# Side-chain chemistry at a minibinder interface with YajD

The target was the putative HNH nuclease YajD from Rhodobacterales.

Target sequence: MAKLCGAPGCEEVARDGFPRCPDHQAEQDARRAAQKAAAQRTPQAAAARALYADPRWMRAARGFLARHPLCVDCLELGVVEPATDVDHVTPHKGDGALFWDRGNWQPLCHRCHSRKTAREVWHGG

Starting minibinder sequence: SVTELVERRFPRAFRRLKREMQRRHRKMKRHVKRLGLGEEESEEMLEGFYREAHEHYAKMMKRLFGEELSFEDFLGLL

Predicted structure:
Amino acid sequence: MAKLCGAPGCEEVARDGFPRCPDHQAEQDARRAAQKAAAQRTPQAAAARALYADPRWMRAARGFLARHPLCVDCLELGVVEPATDVDHVTPHKGDGALFWDRGNWQPLCHRCHSRKTAREVWHGG
Amino acid sequence: SVTELVERRFPRAFRRLKREMQRRHRKMKRHVKRLGLGEEESEEMLEGFYREAHEHYAKMMKRLFGEELSFEDFLGLL
């Protein structure tokens, strides 16, 4: 005996081995994927904002730039340029361990930092 | 000195490099001044510049002229 789709008000036959018809099963899967992505993005963004808001960050970043005052990307190209930003080599994505790991910091000028951030948004990495 | 030898053998290329070092040093000094830092923090940032700029220009000197640029000689060019 075929089961009906479990979605409210749906009269379609559920796909064999699934609680819903193919259309409602796909819709639920997409909704769950979207919910997971939204939750990851929202908590991640909030965690990141909290990390940058820590008063220790500005002090630590300033001390780091005093000890490492040159943009490493500009140096790679043979140009001696002051660094103005502390960049996380591996994006921290709100993870405090990656955020505070001094081995994950590098000095960049604003232009190089903006370029890296744009690349990470489009490429993931 | 090594820098006098290099300047005698490659005068145009060396003077161009020296002027670039001096230009970047002036840019760095303006950057430090613009930040409005305390004296100790400003000195630390300039020391970081000298260390890292020397490392960079020493590699360039070796690549371009086959000579080692000591830290003391680097500072003397600025």

All structures and changes in binding described here were computed, and none was checked by experiment.

## The binder's second and third helices

The first variant, combining Leu37→Asp, Arg51→Lys and Glu52→Asp in the binder, was predicted to bind far more weakly than the starting design. Originally, binder Arg51 had hydrogen-bonded to the backbone of target Arg67, while Glu52 had bonded to target His68 and rested against target Leu70. The loop residue Leu37 had only grazed target Arg62. The variant gave no reliable bound structure, so the loss could not be traced to a particular contact.

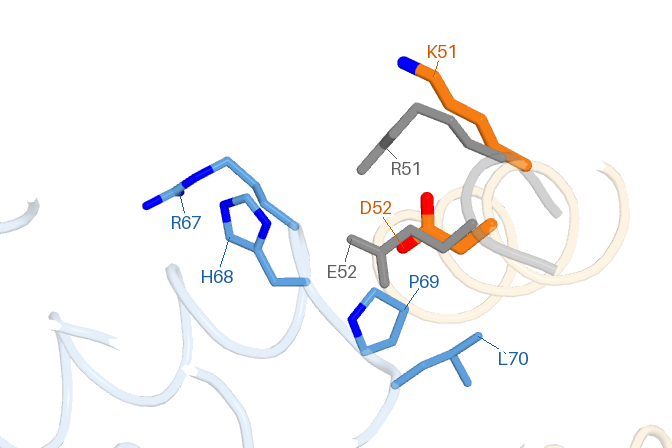
Glu52→Asp and Arg51→Lys near target Arg67, His68 and Leu70, with old side chains in gray, new ones in orange and target residues in blue. In every panel, a dashed line is a polar contact in that particular model; the description keeps to bonds found in a majority of the models.

Within the binder, Met28→Val, His31→Trp and Ala53→Val together sharply decreased predicted affinity. Met28 had lain against target Pro69 and Pro82, His31 had shared Pro82, and Ala53 had just reached target Leu70. No dependable arrangement emerged afterward. The shorter valine at 28 may have failed to span the prolines, or the added bulk at 31 and 53 may have fitted poorly.

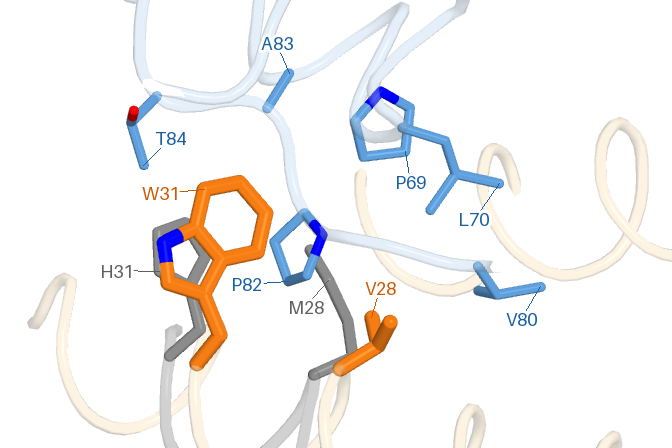
His31→Trp and Met28→Val beside target Pro69, Pro82 and their neighbours.

The pair Lys27→Tyr and Glu41→Gln also worsened modelled binding greatly. Binder Lys27 had formed a salt bridge with target Glu81 and touched target Pro82, while Glu41 had lain against target Arg62. Each swap removed a charge near an opposite one, but the variant's placement was too uncertain to show whether that mattered.

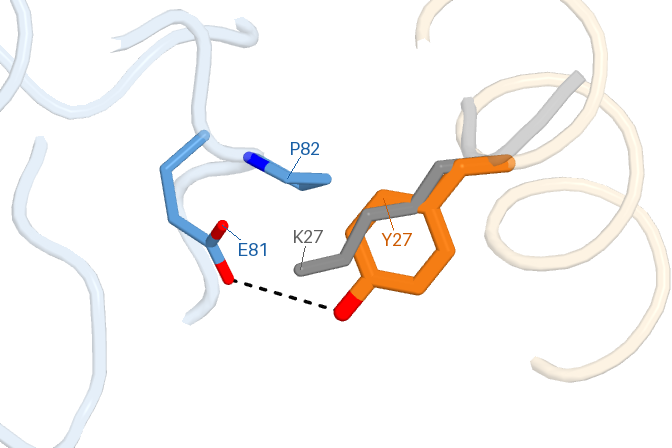
Lys27→Tyr beside target Glu81 and Pro82.

Arg24→Met with Glu52→Asp seemed, in the prediction, to hurt binding severely. Binder Arg24 had contacted target Val80, hydrogen-bonded to its backbone and paired with target Glu81. Methionine could supply neither polar interaction, and aspartate had less reach toward target His68. Without a trustworthy complex, neither difference could be established as the cause.

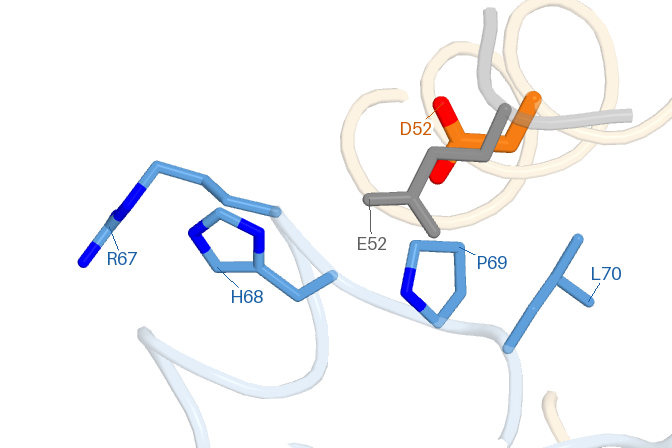
Glu52→Asp beside the target stretch from Arg67 to Leu70.

Swapping Lys27→Arg and Glu44→Asp lowered the computed affinity by a wide margin. Both charges were preserved, yet the binder no longer had a well-defined position. Charge alone was apparently insufficient, and side-chain length or shape may have mattered where Lys27 had met target Glu81 and Pro82, or where Glu44 had met target Ala66.

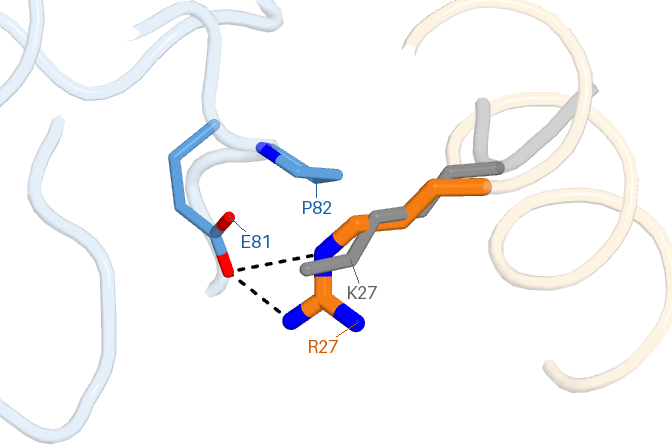
Lys27→Arg next to target Glu81 and Pro82.

Next came Arg24→Asp, Met45→Ile and Ala53→Asn, which left predicted binding much worse. An acid replaced the binder's arginine beside target Glu81, plausibly turning attraction into repulsion. The other swaps put a branched side chain where methionine had touched target Ala66, and a polar amide near target Leu70. No credible bound model was available to separate these effects.

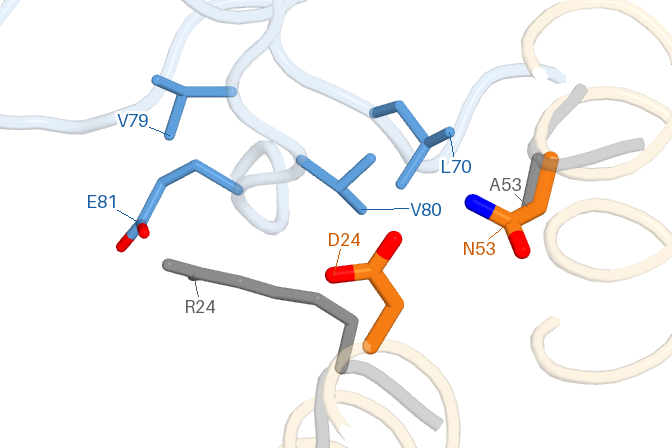
Arg24→Asp and Ala53→Asn with target Leu70, Val80 and Glu81.

Leu37→Ala, Glu41→Met and Glu44→Arg were expected to hurt binding badly. Binder Leu37 and Glu41 had been near target Arg62, and Glu44 had touched target Ala66, but the new contacts could not be resolved. Removing two acids and adding an arginine may have suited this positively charged target helix poorly. The starting design remained the best design so far.

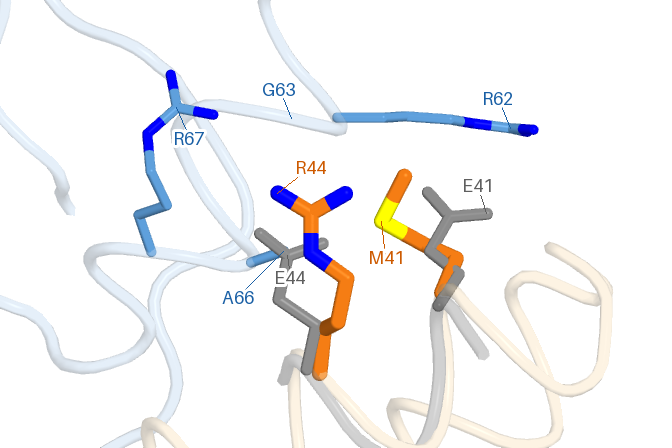
Glu44→Arg and Glu41→Met facing target Arg62, Ala66 and Arg67.

## Around target Val80, Pro82 and Pro69

The Arg24→Ser and Met60→Lys swaps increased the binder's predicted affinity. Ser24 stayed against target Val80 but gave up arginine's backbone hydrogen bond and its salt bridge to target Glu81. Lys60, like the methionine before it, only brushed target Gly78. Arginine's polar contacts thus appeared dispensable here, although the contacts at these two positions did not explain the gain. Both swaps were carried forward.

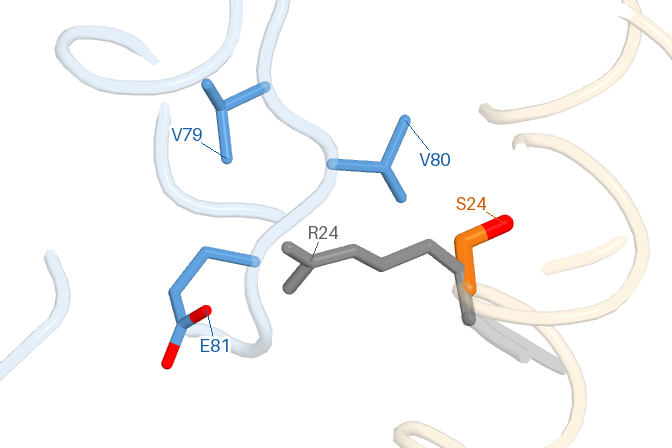
Arg24→Ser beside target Val79, Val80 and Glu81.

On that new background, Met45→Gln and Arg51→Gln worsened modelled binding and were not kept. Gln45 still touched target Ala66, whereas Gln51 lost what had become a faint contact with target Arg67. Elsewhere, binder Met28 left target Pro69, and binder Glu41 lost the salt bridge it had by then formed with target Arg62. A polar amide at 45 may have unsettled the neighbouring nonpolar packing.

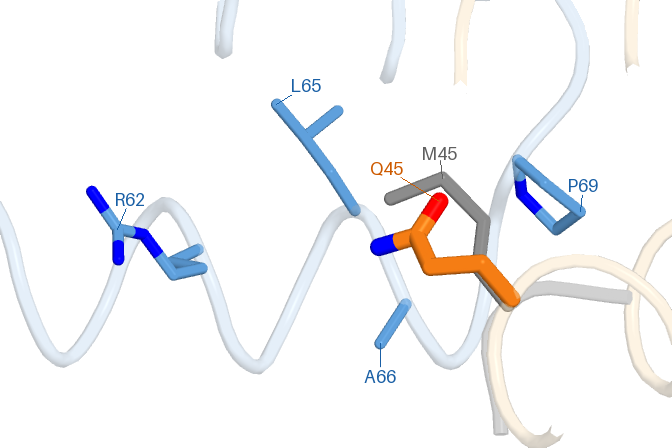
Met45→Gln among target Arg62, Leu65, Ala66 and Pro69.

Ser24→Gln with Phe49→Asn appeared to damage computed binding heavily. In the best design so far, Ser24 had rested on target Val80 and Phe49 on target Leu70, but the variant could not be placed with any certainty. Trading an aromatic ring for a small amide probably deprived the leucine of a hydrophobic partner, though the longer side chain at 24 could also have contributed.

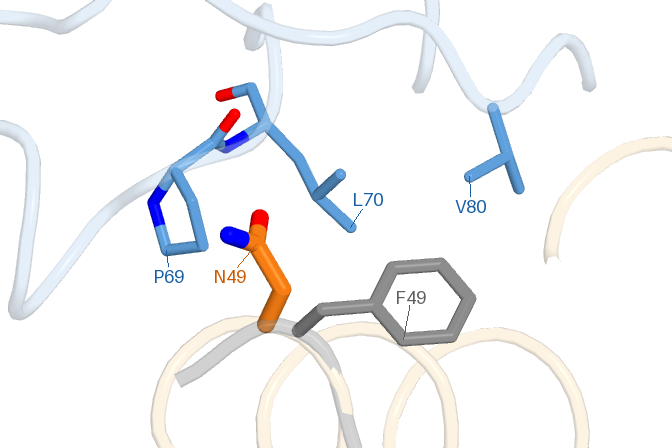
Phe49→Asn near target Pro69, Leu70 and Val80, with the variant laid onto the earlier design's pose.

Introducing Lys27→Met and His54→Tyr raised the predicted affinity. Binder position 27 lost its salt bridge to target Glu81, kept target Pro82 and gained target Val80, while binder Met45 newly reached target Pro69. Neither residue at 54 made a lasting target contact. Methionine's flexible, nonpolar chain plausibly suited the valine and proline surface, although an indirect effect of Tyr54 could not be excluded. Both swaps joined the best design so far.

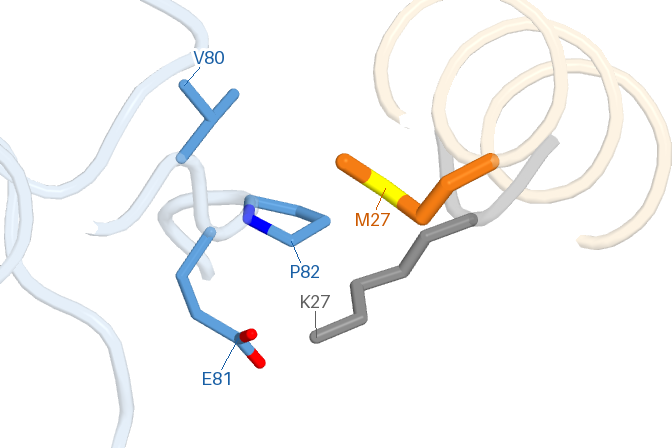
Lys27→Met beside target Val80, Glu81 and Pro82.

The following variant carried His31→Phe and Met45→Trp, which left modelled binding about the same. Phe31 retained target Pro82 and added Thr84, and Trp45 retained target Ala66 and Pro69 and added Leu65. There seemed to be room for both rings, but the wider contact brought no evident benefit, and neither was adopted.

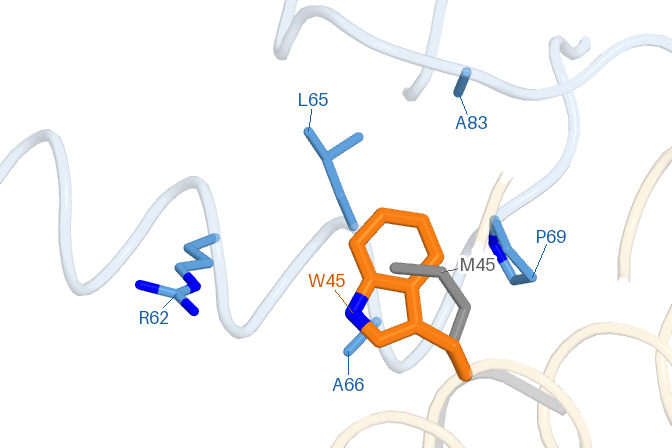
Met45→Trp among target Leu65, Ala66, Pro69 and nearby residues.

## The third helix along target Arg62 to Val80

Leu37→Phe with Glu52→Arg was predicted to hurt binding greatly. Phe37 made fuller contact with target Arg62, and binder His31 gained a hydrogen bond to the backbone of target Ala83. Arg52 still bonded to target His68 and touched target Leu70, but lacked glutamate's packing against the histidine and its bond to the leucine backbone. These mixed changes did not readily explain so large a loss. One possibility was that a long, positive side chain was unfavourable near target Arg67 and His68.

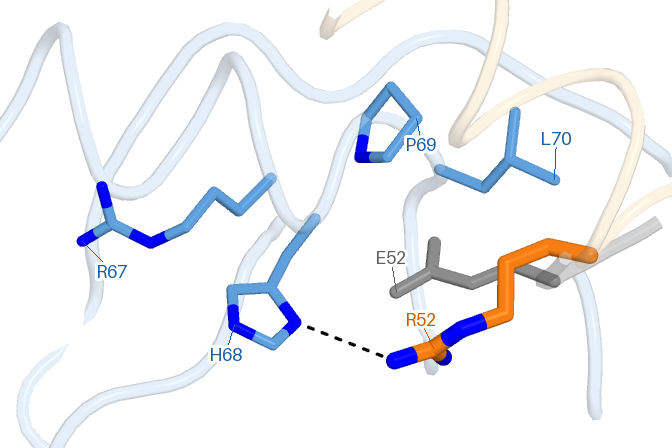
Glu52→Arg beside target Arg67, His68, Pro69 and Leu70.

Within the binder, Met45→Trp and His56→Phe did not appreciably alter computed affinity. Trp45 again added target Leu65, and Phe56 met the same target residues as histidine had, namely Leu75, Gly78 and Val80. Binder Phe49, however, lost contact with target Leu70. Gains and losses may have offset one another, and the best design so far was unchanged.

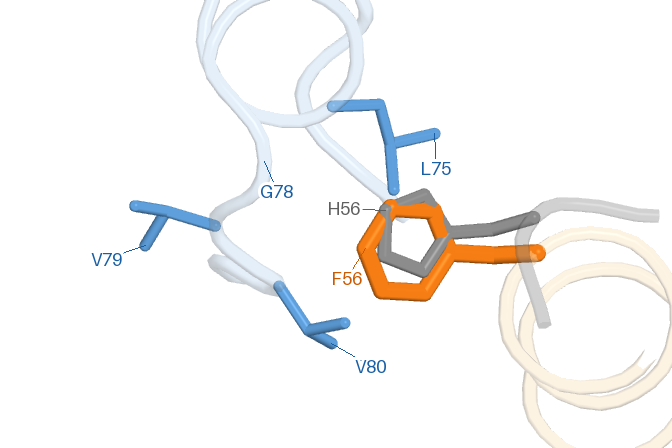
His56→Phe facing target Leu75, Gly78, Val79 and Val80.

Then came Glu41→Leu and Phe49→Ala, which made predicted binding far worse. Leucine could not reproduce the salt bridge from Glu41 to target Arg62, and alanine offered only a methyl group where the ring had covered target Leu70. No convincing complex was obtained, and either loss, or both, could have been responsible.

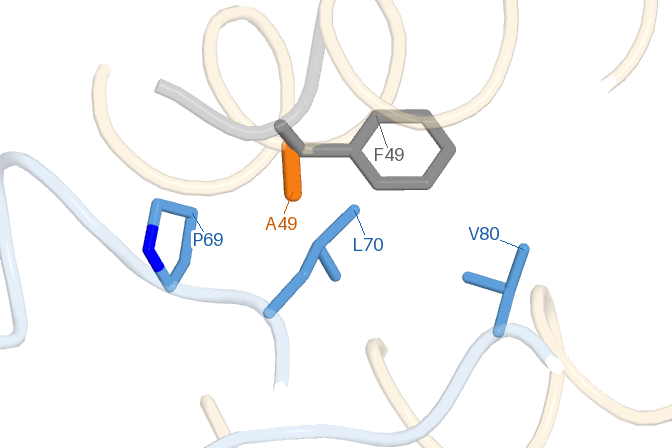
Phe49→Ala near target Pro69, Leu70 and Val80.

Gly48→Ser, Phe49→Tyr and Glu52→Asp together helped binding in the prediction. Where glycine had only skimmed the surface, Ser48 hydrogen-bonded to the backbone of target Ala66 and settled against target Arg67 and Pro69. Tyr49 and Asp52 both stayed on target Leu70, although position 52 lost its hydrogen bonds and its contact with target His68. Binder Glu41 added packing against target Arg62, while binder Glu44 and Met45 drew away from target Ala66 and Pro69, respectively.

Serine's small hydroxyl-bearing side chain was a plausible source of the gain, but its effect was not isolated. Glu52→Asp had also appeared in two much poorer variants, which suggested that those outcomes depended on the accompanying swaps or the background. All three swaps were carried forward.

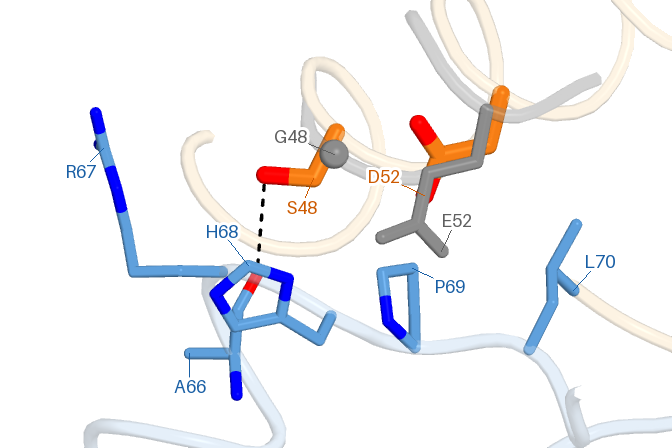
Glu52→Asp and Gly48→Ser along the target stretch from Ala66 to Leu70.

Adding Glu44→Arg, Met45→Gln and Tyr57→Asp steeply decreased the expected affinity. The original side chains had rested against target Arg67, Ala66 and Val80, respectively, and the variant had no clear binding geometry. Arginine facing arginine, a polar amide on alanine and an acid beside valine were each plausible liabilities, and none was kept.

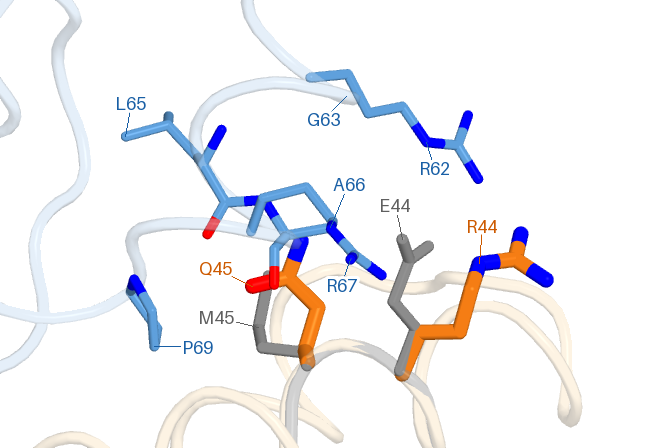
Met45→Gln and Glu44→Arg near target Arg62, Ala66, Arg67 and Pro69, with the variant laid onto the earlier design's pose.

## The interface as a whole

The best design overall carried Arg24→Ser, Lys27→Met, Gly48→Ser, Phe49→Tyr, Glu52→Asp, His54→Tyr and Met60→Lys. It was predicted to bind far better than the starting design, and its interface was modelled with confidence.

Final sequence: SVTELVERRFPRAFRRLKREMQRSHRMMKRHVKRLGLGEEESEEMLESYYRDAYEHYAKKMKRLFGEELSFEDFLGLL

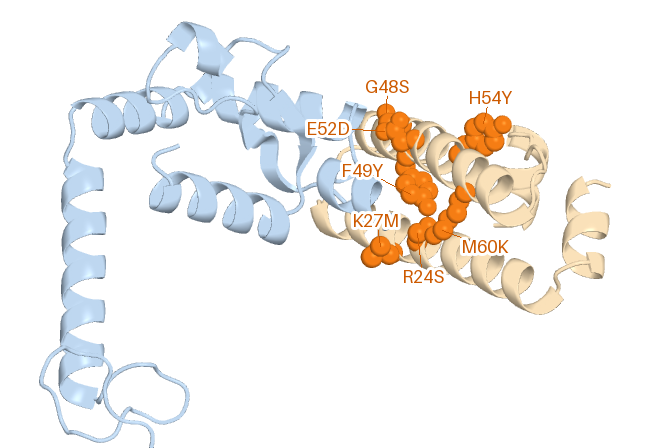
The whole final complex, with the target in pale blue, the binder in pale orange and side chains that differ from the start as orange spheres.

The predictions favoured largely nonpolar contact with target Pro69, Leu70, Val80 and Pro82. On the binder's second helix, this meant a small serine at 24 against Val80, methionines at 27 and 28 against the prolines, and a ring at 31 against Pro82. Salt bridges to target Glu81 were not required. On the third helix, it meant an aromatic residue at 49 over target Leu70 and rings at 56 and 57 around target Val80.

Along the target's arginine-bearing helix and the adjoining loop, the predictions favoured binder glutamates at 41 and 44, a nonpolar residue at 45, a serine at 48 able to bond to the backbone, and an acid at 52. They disfavoured variants that removed the acid at 41, put a positive charge at 44 or 52, placed glutamine at 45 or an acid at 24, or stripped the ring from 49 or 57. Larger or more hydrophobic rings at 31, 45 and 56 were tolerated without predicted gain. Because every variant combined swaps, these preferences remained inferences from groups of changes.